# Mutating an antibody Fv against a UspA domain protein

The target was a UspA domain-containing protein from unclassified Candidatus Rokubacteria.

Target sequence: MAKAPKRIAVLVRDRQGEALRMALGLLLLSDVVEVYVLDRPLAPTDDVRLQLETVKEMEVPLYTNCGPQEGMESLSTEEIARRLVDYDHALAY

Starting Fv: VH: EVQLVESGGGLVQPGGSLRLSCAASGLTISDYSMSWVRQAPGKGLEWVSVFTKSNYGRNADSVKGRFTISRDNSKNTLYLQMNSLRAEDTAVYYCARITDDLAMDVWGQGTTVTVSS VL: DIQMTQSPSSLSASVGDRVTITCRASQSIGNSLNWYQQKPGKAPKLLIYAAKNLESGVPSRFSGSGSGTDFTLTISSLQPEDFAIYYCQEWNSGTITSTFGPGTKVDIK

The two are predicted to dock like this:
Amino acid sequence: MAKAPKRIAVLVRDRQGEALRMALGLLLLSDVVEVYVLDRPLAPTDDVRLQLETVKEMEVPLYTNCGPQEGMESLSTEEIARRLVDYDHALAY
Amino acid sequence: EVQLVESGGGLVQPGGSLRLSCAASGLTISDYSMSWVRQAPGKGLEWVSVFTKSNYGRNADSVKGRFTISRDNSKNTLYLQMNSLRAEDTAVYYCARITDDLAMDVWGQGTTVTVSS
Amino acid sequence: DIQMTQSPSSLSASVGDRVTITCRASQSIGNSLNWYQQKPGKAPKLLIYAAKNLESGVPSRFSGSGSGTDFTLTISSLQPEDFAIYYCQEWNSGTITSTFGPGTKVDIK
């Protein structure tokens, strides 16, 4: 029974609530989960707010290329692209 | 061959503290998410806490702010630090391994915590 | 957050009977439901995971079905060793929390 480490990037764009739910579920299954909010800020819907509250409470790393958003580290699109090569999987939503 | 053994239960007064341990053998505890589940006398099972494979702790609302789950990989041991104990925390406490299918396939024998004056 | 119910709360049946136990979630949980057996004085034992998958070493007389909110555990021919309490359990991966059902006690008549 061999188990390889999994490093997962979750890319949050269009289906933002679904993406955040997936990131939280992956915490149970993966060694590393990091979240990238791309191209648009998170919508202020109840679903997104609930999931984001949990993500922040658990201190899951959050990054964005959308300019300043509370609780996220701002990165250029080029830097994000460079980092994405270091994950086992990048899951786009 | 795969085994989880809980310890650290006992009698404690309300407001007191206790630390439970779950020692694993036949498995590397850091390869899995791990859980504490409790059962009050004559009652059903209640999920208490999880320590995720990705190193995050999460607690049930009933114990939020009072219990802290943690793991020591060098000792292959899961812990539950229980503070501000109440009578309703009286239970047998089990630790369990969580599979990739999110099921608890290995359980310890349990350790009994009694909170009473 | 998710409330789980089980029906019936208890039952008595004869050896050889077909027994069904139901579990209902207050909102859809897809197939993220497990079944456990617990005998007096012992830790729970996993029977069924992901609604319908039989755990290794569990007798084939046990089966699970359902999805969404309604789930069933079936024992096709009850045996004396099946006297126990049966619990369903869900994981809410979106909040990383779990809830067990209240249990169903099965007595041999």

Numbering is sequential along each chain. Antibody residues carry the label VH or VL, and unlabelled residues belong to the target.

The site spanned two helices. One presented Leu24, Gly25, Leu27, Leu28 and Leu29, and the other Leu50, Gln51, Thr54, Glu57 and Met58. The loop residues Lys3, Ser30, Asp31 and Glu59 bordered this largely hydrophobic surface, which the Fv met mainly through CDR-H2 and CDR-L3.

Binding was never measured; all structures and effects came from structure prediction. Each round mutated the best design so far, the incumbent, and was judged against it.

## Round 1: VH S54F, VH D100S and VL G94N

VH Ser54 in CDR-H2 made backbone hydrogen bonds with Leu27 and Ser30, VH Asp100 in CDR-H3 formed a salt bridge with Lys3, and VL Gly94 in CDR-L3 grazed both helices. With phenylalanine, serine and asparagine in their places, predicted affinity fell sharply.

No reliable binding geometry emerged. A large ring may have disrupted the close backbone pairing at VH position 54, although the three effects could not be separated.

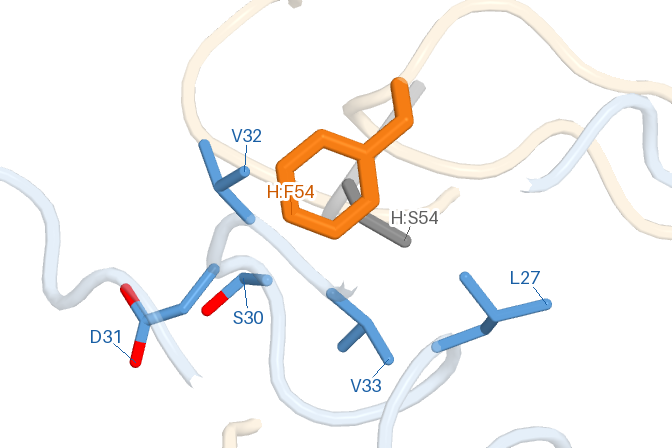
VH S54F near Leu27, Ser30 and Asp31, with the old side chain gray, the new one orange and target residues blue. Here and below, any dashes link polar atoms that lie close in one sampled model; the text follows the consensus of the predictions, so the two can differ.

## Round 2: VH Y32W and VH S54R

Arginine replaced the hydrogen-bonded VH Ser54, and tryptophan replaced VH Tyr32, which had no persistent target contact. The pair was computed to be highly unfavorable.

The Fv could not be placed with confidence, and suspicion again fell on bulk at VH position 54.

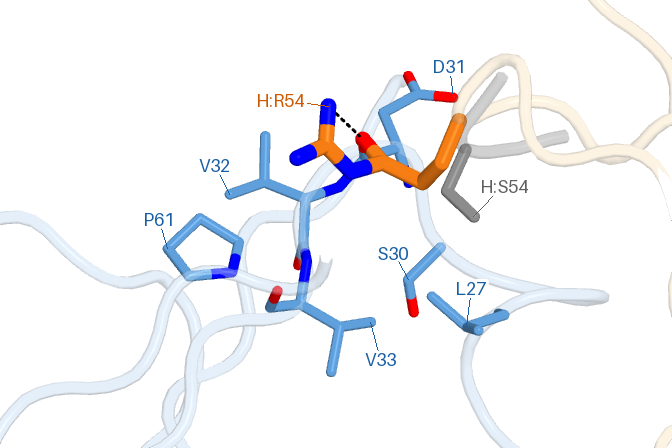
VH S54R near Leu27, Ser30, Asp31 and Pro61.

## Round 3: VH S33Q, VH K53N and VH R58H

Three contacting residues changed. VH Ser33 and VH Lys53 had hydrogen-bonded to the backbones of Leu28 and Leu29, respectively, while VH Arg58 had paired with Glu57 and lain against Met58. The variant was expected to be a much weaker binder.

Its position on the target was uncertain. Disturbing several polar anchors at once was a plausible cause.

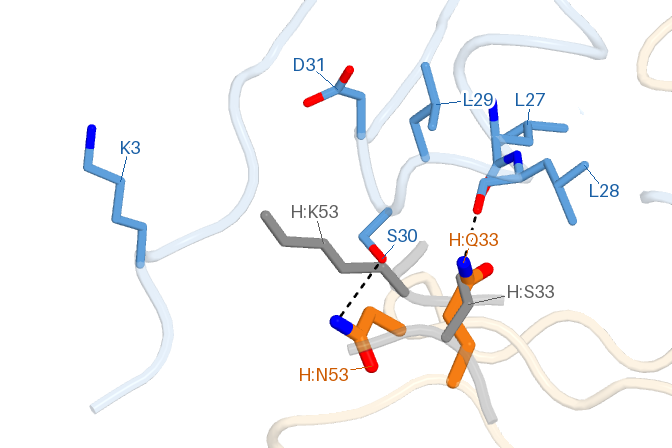
VH K53N and VH S33Q near Lys3, Leu28, Leu29 and Ser30.

## Round 4: VL I96F

VL Ile96 in CDR-L3 sat among Leu24, Leu27, Leu28 and Met58. Changing it alone to phenylalanine was predicted to impair binding severely.

The ring touched the same four residues. VH gained some contacts, while VL Ser93 lost its backbone hydrogen bond with Gly25. Since both side chains are hydrophobic, the likely problem was fitting a larger, rigid ring into this patch.

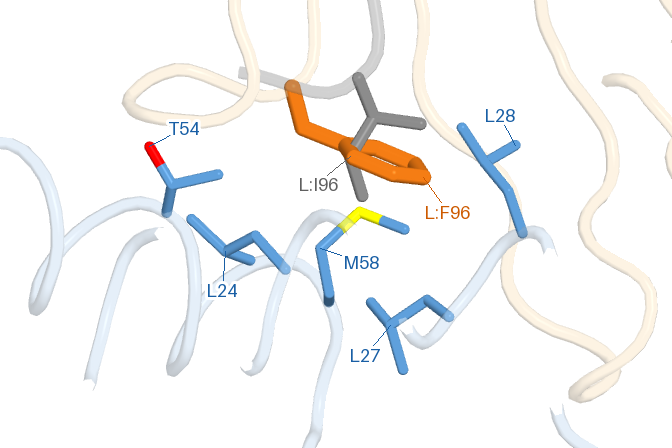
VL I96F among Leu24, Leu27, Leu28 and Met58.

## Round 5: VH S54R, VH Y56I and VH D100P

Arginine again replaced VH Ser54 beside Leu27 and Ser30. Isoleucine replaced VH Tyr56, which rested on Leu27, Met58 and Val60, and proline replaced VH Asp100, the partner of Lys3. Predicted affinity dropped steeply.

The modelled complex was too uncertain to interpret, as with both earlier enlargements of VH Ser54.

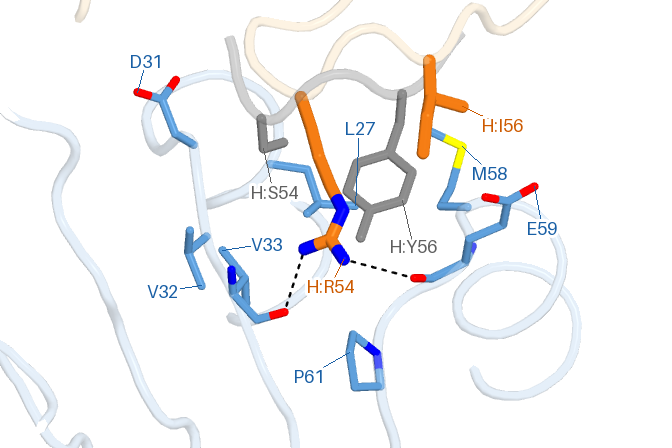
VH S54R and VH Y56I near Leu27, Asp31, Met58 and Glu59.

## Round 6: VH D100G

Glycine removed the VH Asp100 side chain and its salt bridge with Lys3. Predicted affinity was essentially unchanged, and the starting design remained the incumbent.

The glycine only brushed Leu29. The salt bridge was evidently worth little, as is common when water competes for both charges.

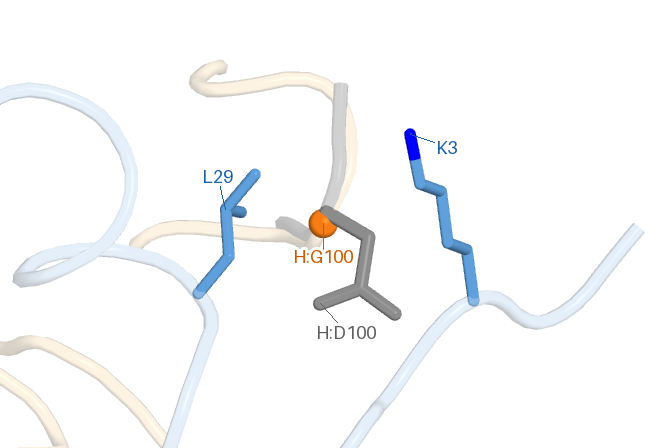
VH D100G near Lys3 and Leu29.

## Round 7: VH Y56K and VL G94S

VH Tyr56, against Leu27, Met58 and Val60, became lysine, and the scarcely engaged VL Gly94 became serine. Predicted affinity rose greatly, making this variant the incumbent.

VH Lys56 retained contact with Met58 and hydrogen-bonded to the Glu59 backbone, while VL Ser94 met Arg21. Lysine's hydrocarbon stem and polar tip may suit the edge of a hydrophobic patch, but either mutation could have supplied the gain. The bond between VL Ser93 and Gly25 disappeared here too, so its loss alone probably did not explain round 4.

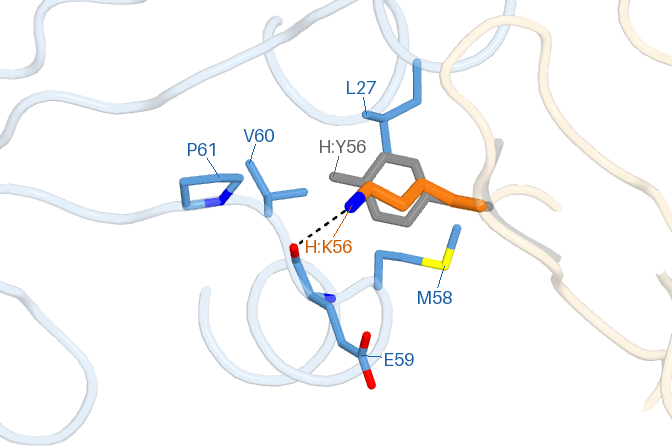
VH Y56K near Leu27, Met58, Glu59 and Val60.

## Round 8: VH T52L and VH G57S

Leucine replaced VH Thr52, which lay against Leu27 and Leu28, and serine replaced VH Gly57, which skimmed Met58. The combination was computed to be unfavorable.

Both positions kept their contacts, but the VH Ser33 hydrogen bond moved from the Leu28 backbone to Ser30, and VH Lys53 slipped off Leu29. The larger leucine may have displaced its neighbors.

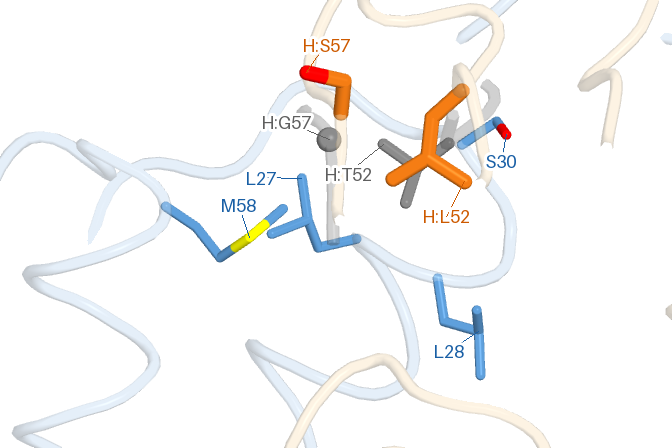
VH T52L and VH G57S near Leu27, Leu28, Ser30 and Met58.

## Round 9: VH S30T, VH R58G and VL S93K

VH Arg58, the partner of Glu57 and Met58, became glycine. VH Ser30, without a stable contact, became threonine, and VL Ser93, loosely beside Leu24 and Gly25, became lysine. A weaker binder was expected.

VL Lys93 reached Gly25, but VH Gly58 hardly met Met58, and VL Ile96 lost Leu27. VH Lys64 took up a salt bridge with Glu57, which may have replaced the arginine's charge without replacing its packing.

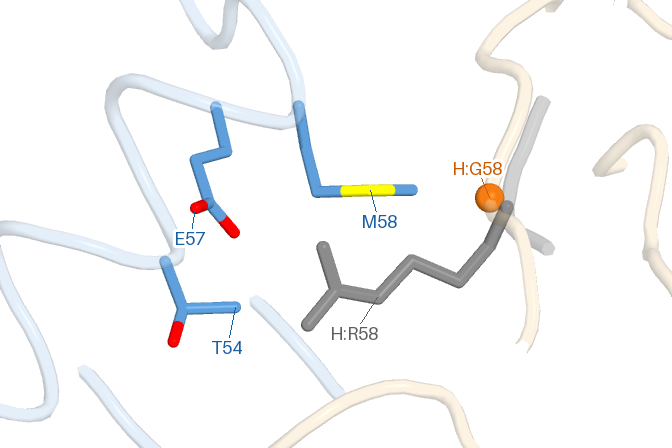
VH R58G near Thr54, Glu57 and Met58.

## Round 10: VH D100G, VH L102Y and VL I96V

VH Asp100, by now only grazing Leu29, became glycine, and VH Leu102, on Leu28, became tyrosine. VL Ile96 was shortened to valine within its patch of leucines and Met58. Together these mutations were predicted to improve binding, and all three entered the incumbent.

VH Tyr102 covered Gly25, Leu28 and Leu29 and hydrogen-bonded to the Gly25 backbone. VL Val96 kept only Leu24, but VH Ser33 and VH Ile98 closed against Leu28, and VL Ser94 bonded to Gln51. The broader ring and smaller valine may jointly have improved the fit.

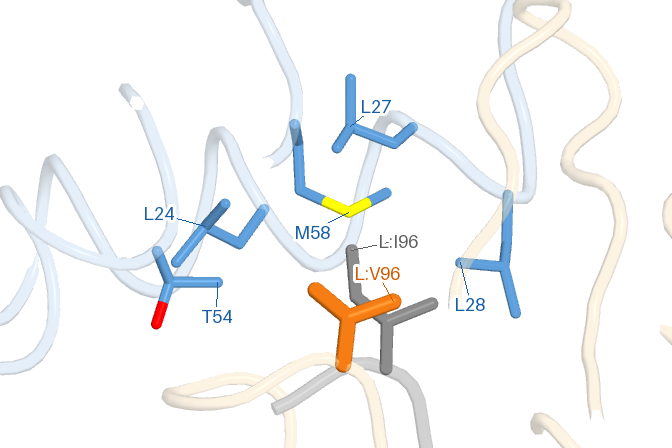
VL I96V near Leu24, Leu27, Leu28 and Met58.

## Round 11: VH G100D and VL S94G

Two positions reverted: VH Gly100, lightly touching Leu29, and VL Ser94, which bonded to Gln51 and, through its backbone, to Thr54. Predicted affinity fell.

VH Asp100 rested against Leu29, but VL Gly94 made neither hydrogen bond, and VL Thr95 lost contact with Leu50. Because exchanging aspartate and glycine had been neutral in round 6, losing the serine was the likelier cause.

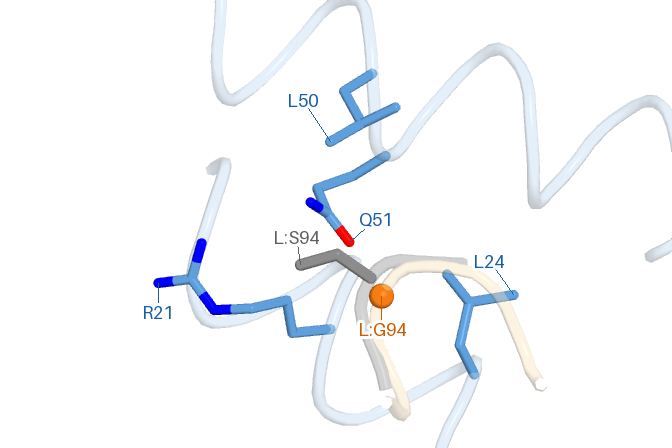
VL S94G near Arg21, Leu24, Leu50 and Gln51.

## Round 12: VL S93F

VL Ser93 made only glancing contact with Arg21, Leu24 and Gly25. Its replacement by phenylalanine was computed to be favorable and was carried into the incumbent.

The ring lay on Gly25, while elsewhere VH Lys53 lost contact with Leu29. Glycine leaves the helix backbone exposed, and an aromatic face probably covered that surface better than serine could.

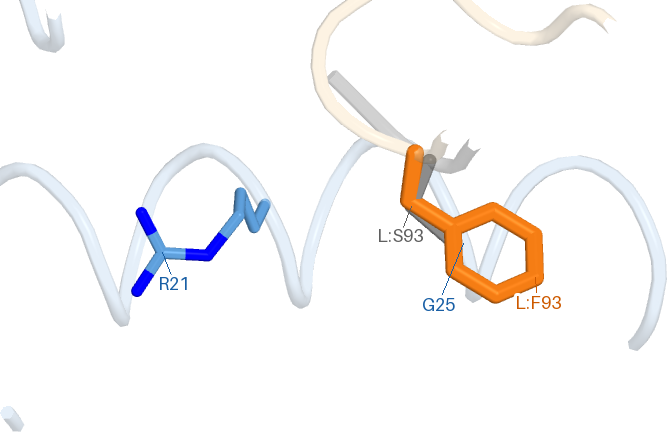
VL S93F near Arg21 and Gly25.

## Round 13: VH K53L, VL F93Y and VL S94G

VH Lys53, against Ser30, became leucine, and VL Phe93, on Gly25, became tyrosine. VL Ser94, engaging Leu50, Gln51 and Thr54, became glycine. The result was expected to be a far weaker binder.

VH Leu53 made a backbone bond with Leu27 and touched Leu29, Ser30 and Asp31, while VL Tyr93 stayed on Gly25. VH Lys56 traded its hydrogen bond to Glu59 for a salt bridge. VL Gly94 kept only Thr54, and VL Thr95 again lost Leu50. Loosening CDR-L3 probably contributed, but the contacts did not explain so large a fall.

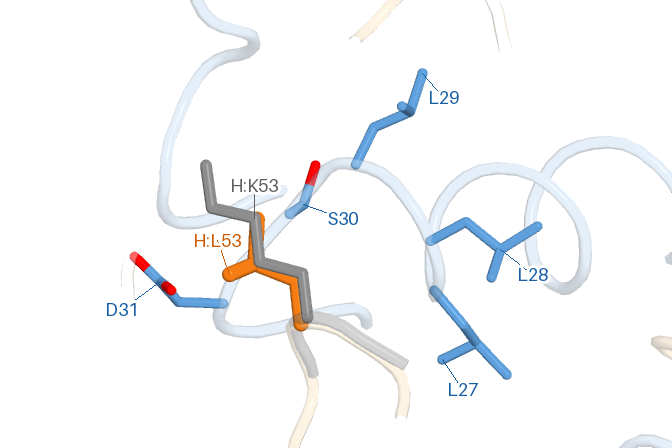
VH K53L near Leu27, Leu29, Ser30 and Asp31.

## Round 14: VH T99N, VH D101P and VL F93S

In CDR-H3, asparagine replaced VH Thr99, which brushed Leu29, and proline replaced VH Asp101, which had no lasting contact. VL Phe93, on Gly25, reverted to serine. These changes were predicted to impair binding greatly.

Neither new VH residue engaged the target, VL Ser93 hardly reached it, and VH Tyr102 no longer lay against Gly25. Uncovering Gly25 was probably costly, and proline may also have distorted CDR-H3.

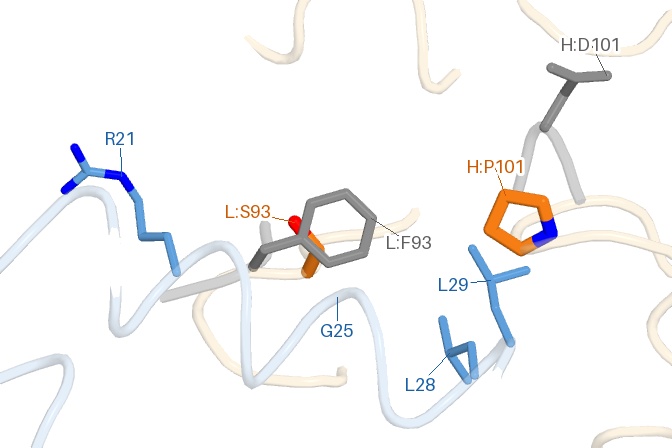
VL F93S and VH D101P with Arg21, Gly25, Leu28 and Leu29.

## Round 15: VH V50F, VH T52L and VH Y102M

VH Val50, just touching Leu28, became phenylalanine, and VH Thr52, on Leu27 and Leu28, became leucine. Methionine replaced VH Tyr102 over Gly25, Leu28 and Leu29. Predicted affinity declined.

VH Phe50 found no stable partner. VH Leu52 and VH Met102 retained their leucine contacts, but methionine neither covered Gly25 nor bonded to it. This loss may have outweighed new contacts by VH Lys53 and VH Lys56.

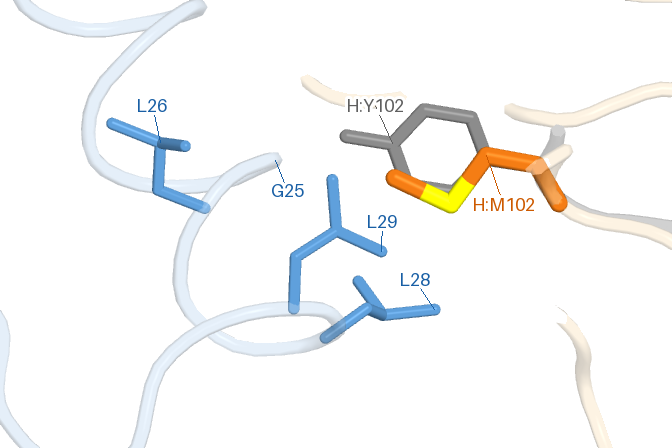
VH Y102M near Gly25, Leu28 and Leu29.

## Round 16: VH S30Y, VL W91F and VL S94H

Tyrosine replaced the unengaged VH Ser30, phenylalanine replaced VL Trp91 on Leu28, and histidine replaced VL Ser94 beside Leu50, Gln51 and Thr54. The set was computed to be unfavorable.

VH Tyr30 grazed Asp31, and VL Phe91 still met Leu28. VL His94 preserved both hydrogen bonds and reached Arg21, but it and VL Thr95 lacked the Leu50 contact. That loss, or the smaller ring on Leu28, could have been responsible.

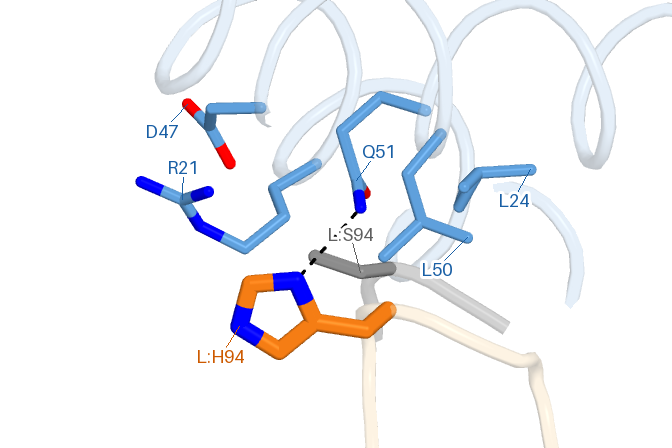
VL S94H near Arg21, Leu50 and Gln51.

## Round 17: VH S54K and VH Y102F

VH Ser54, paired with the Leu27 and Ser30 backbones, became lysine. VH Tyr102, bonded to Gly25, became phenylalanine. The variant was expected to bind more weakly.

VH Lys54 touched Asp31 but lost the serine's hydrogen bonds. VH Phe102 kept its packing without the Gly25 bond, and VH Thr52 and VH Ile98 withdrew from Leu28. New bonds from VH Lys53 to Leu29 and Asp31 apparently did not compensate.

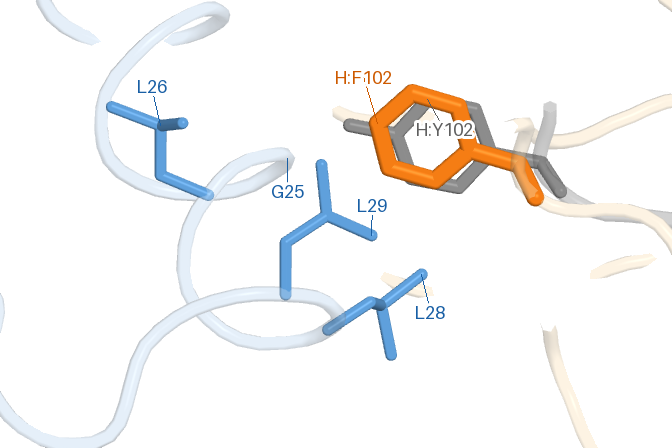
VH Y102F near Gly25, Leu28 and Leu29.

## Round 18: VH S33K and VL S94T

Lysine replaced VH Ser33, which touched Leu28 and bonded to its backbone. Threonine replaced VL Ser94 at Leu50, Gln51 and Thr54. A large fall in predicted affinity followed.

No dependable complex was obtained, as in round 3, which also lengthened VH Ser33. Crowding beside Leu28 was a reasonable inference, although the threonine could have contributed.

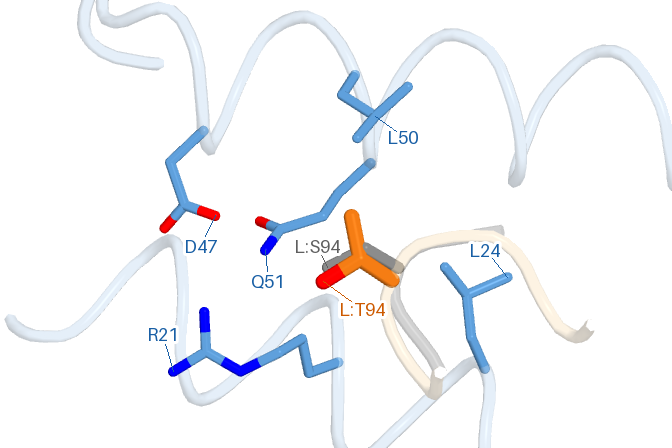
VL S94T, with the variant superimposed on the incumbent's pose, near Arg21, Leu50 and Gln51.

## The final design: VH Y56K, D100G and L102Y with VL S93F, G94S and I96V

The best design came from round 12 and included the mutations of rounds 7 and 10. Its interface was modelled with confidence, and it was expected to be a much stronger binder than the starting Fv.

Final Fv: VH: EVQLVESGGGLVQPGGSLRLSCAASGLTISDYSMSWVRQAPGKGLEWVSVFTKSNKGRNADSVKGRFTISRDNSKNTLYLQMNSLRAEDTAVYYCARITGDYAMDVWGQGTTVTVSS VL: DIQMTQSPSSLSASVGDRVTITCRASQSIGNSLNWYQQKPGKAPKLLIYAAKNLESGVPSRFSGSGSGTDFTLTISSLQPEDFAIYYCQEWNFSTVTSTFGPGTKVDIK

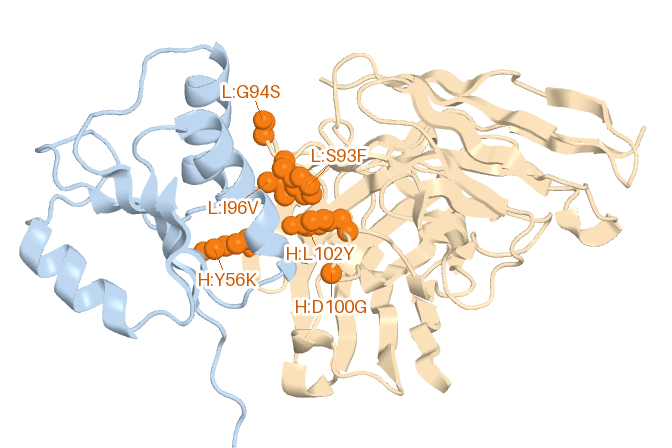
The final complex, with the target pale blue, the Fv pale orange and side chains that differ from the start as orange spheres.

## What the target wants from a binder

The predictions favored close packing around Leu28, supplied by VH Ser33, VH Thr52, VH Ile98 and VL Trp91, together with aromatic cover over Gly25. VL Phe93 provided such cover and was the only gain isolated by a single mutation. VH Tyr102 added a second ring and a hydrogen bond to the target backbone.

Small polar residues were favored at the close hydrogen-bonding positions: VH Ser33, VH Ser54 and VL Ser94. At the rim, the long, basic VH Lys56 and VH Arg58 lay against Met58 while reaching the Glu59 backbone and Glu57. A compact aliphatic residue suited VL position 96, and VH position 100 needed no charge.

The clearest change to avoid was phenylalanine at VL position 96. With less certainty, because the mutations came in groups, the predictions also disfavored larger residues at VH positions 33, 52 and 54 and the replacement of VH Arg58, VH Tyr102 or VL Ser94.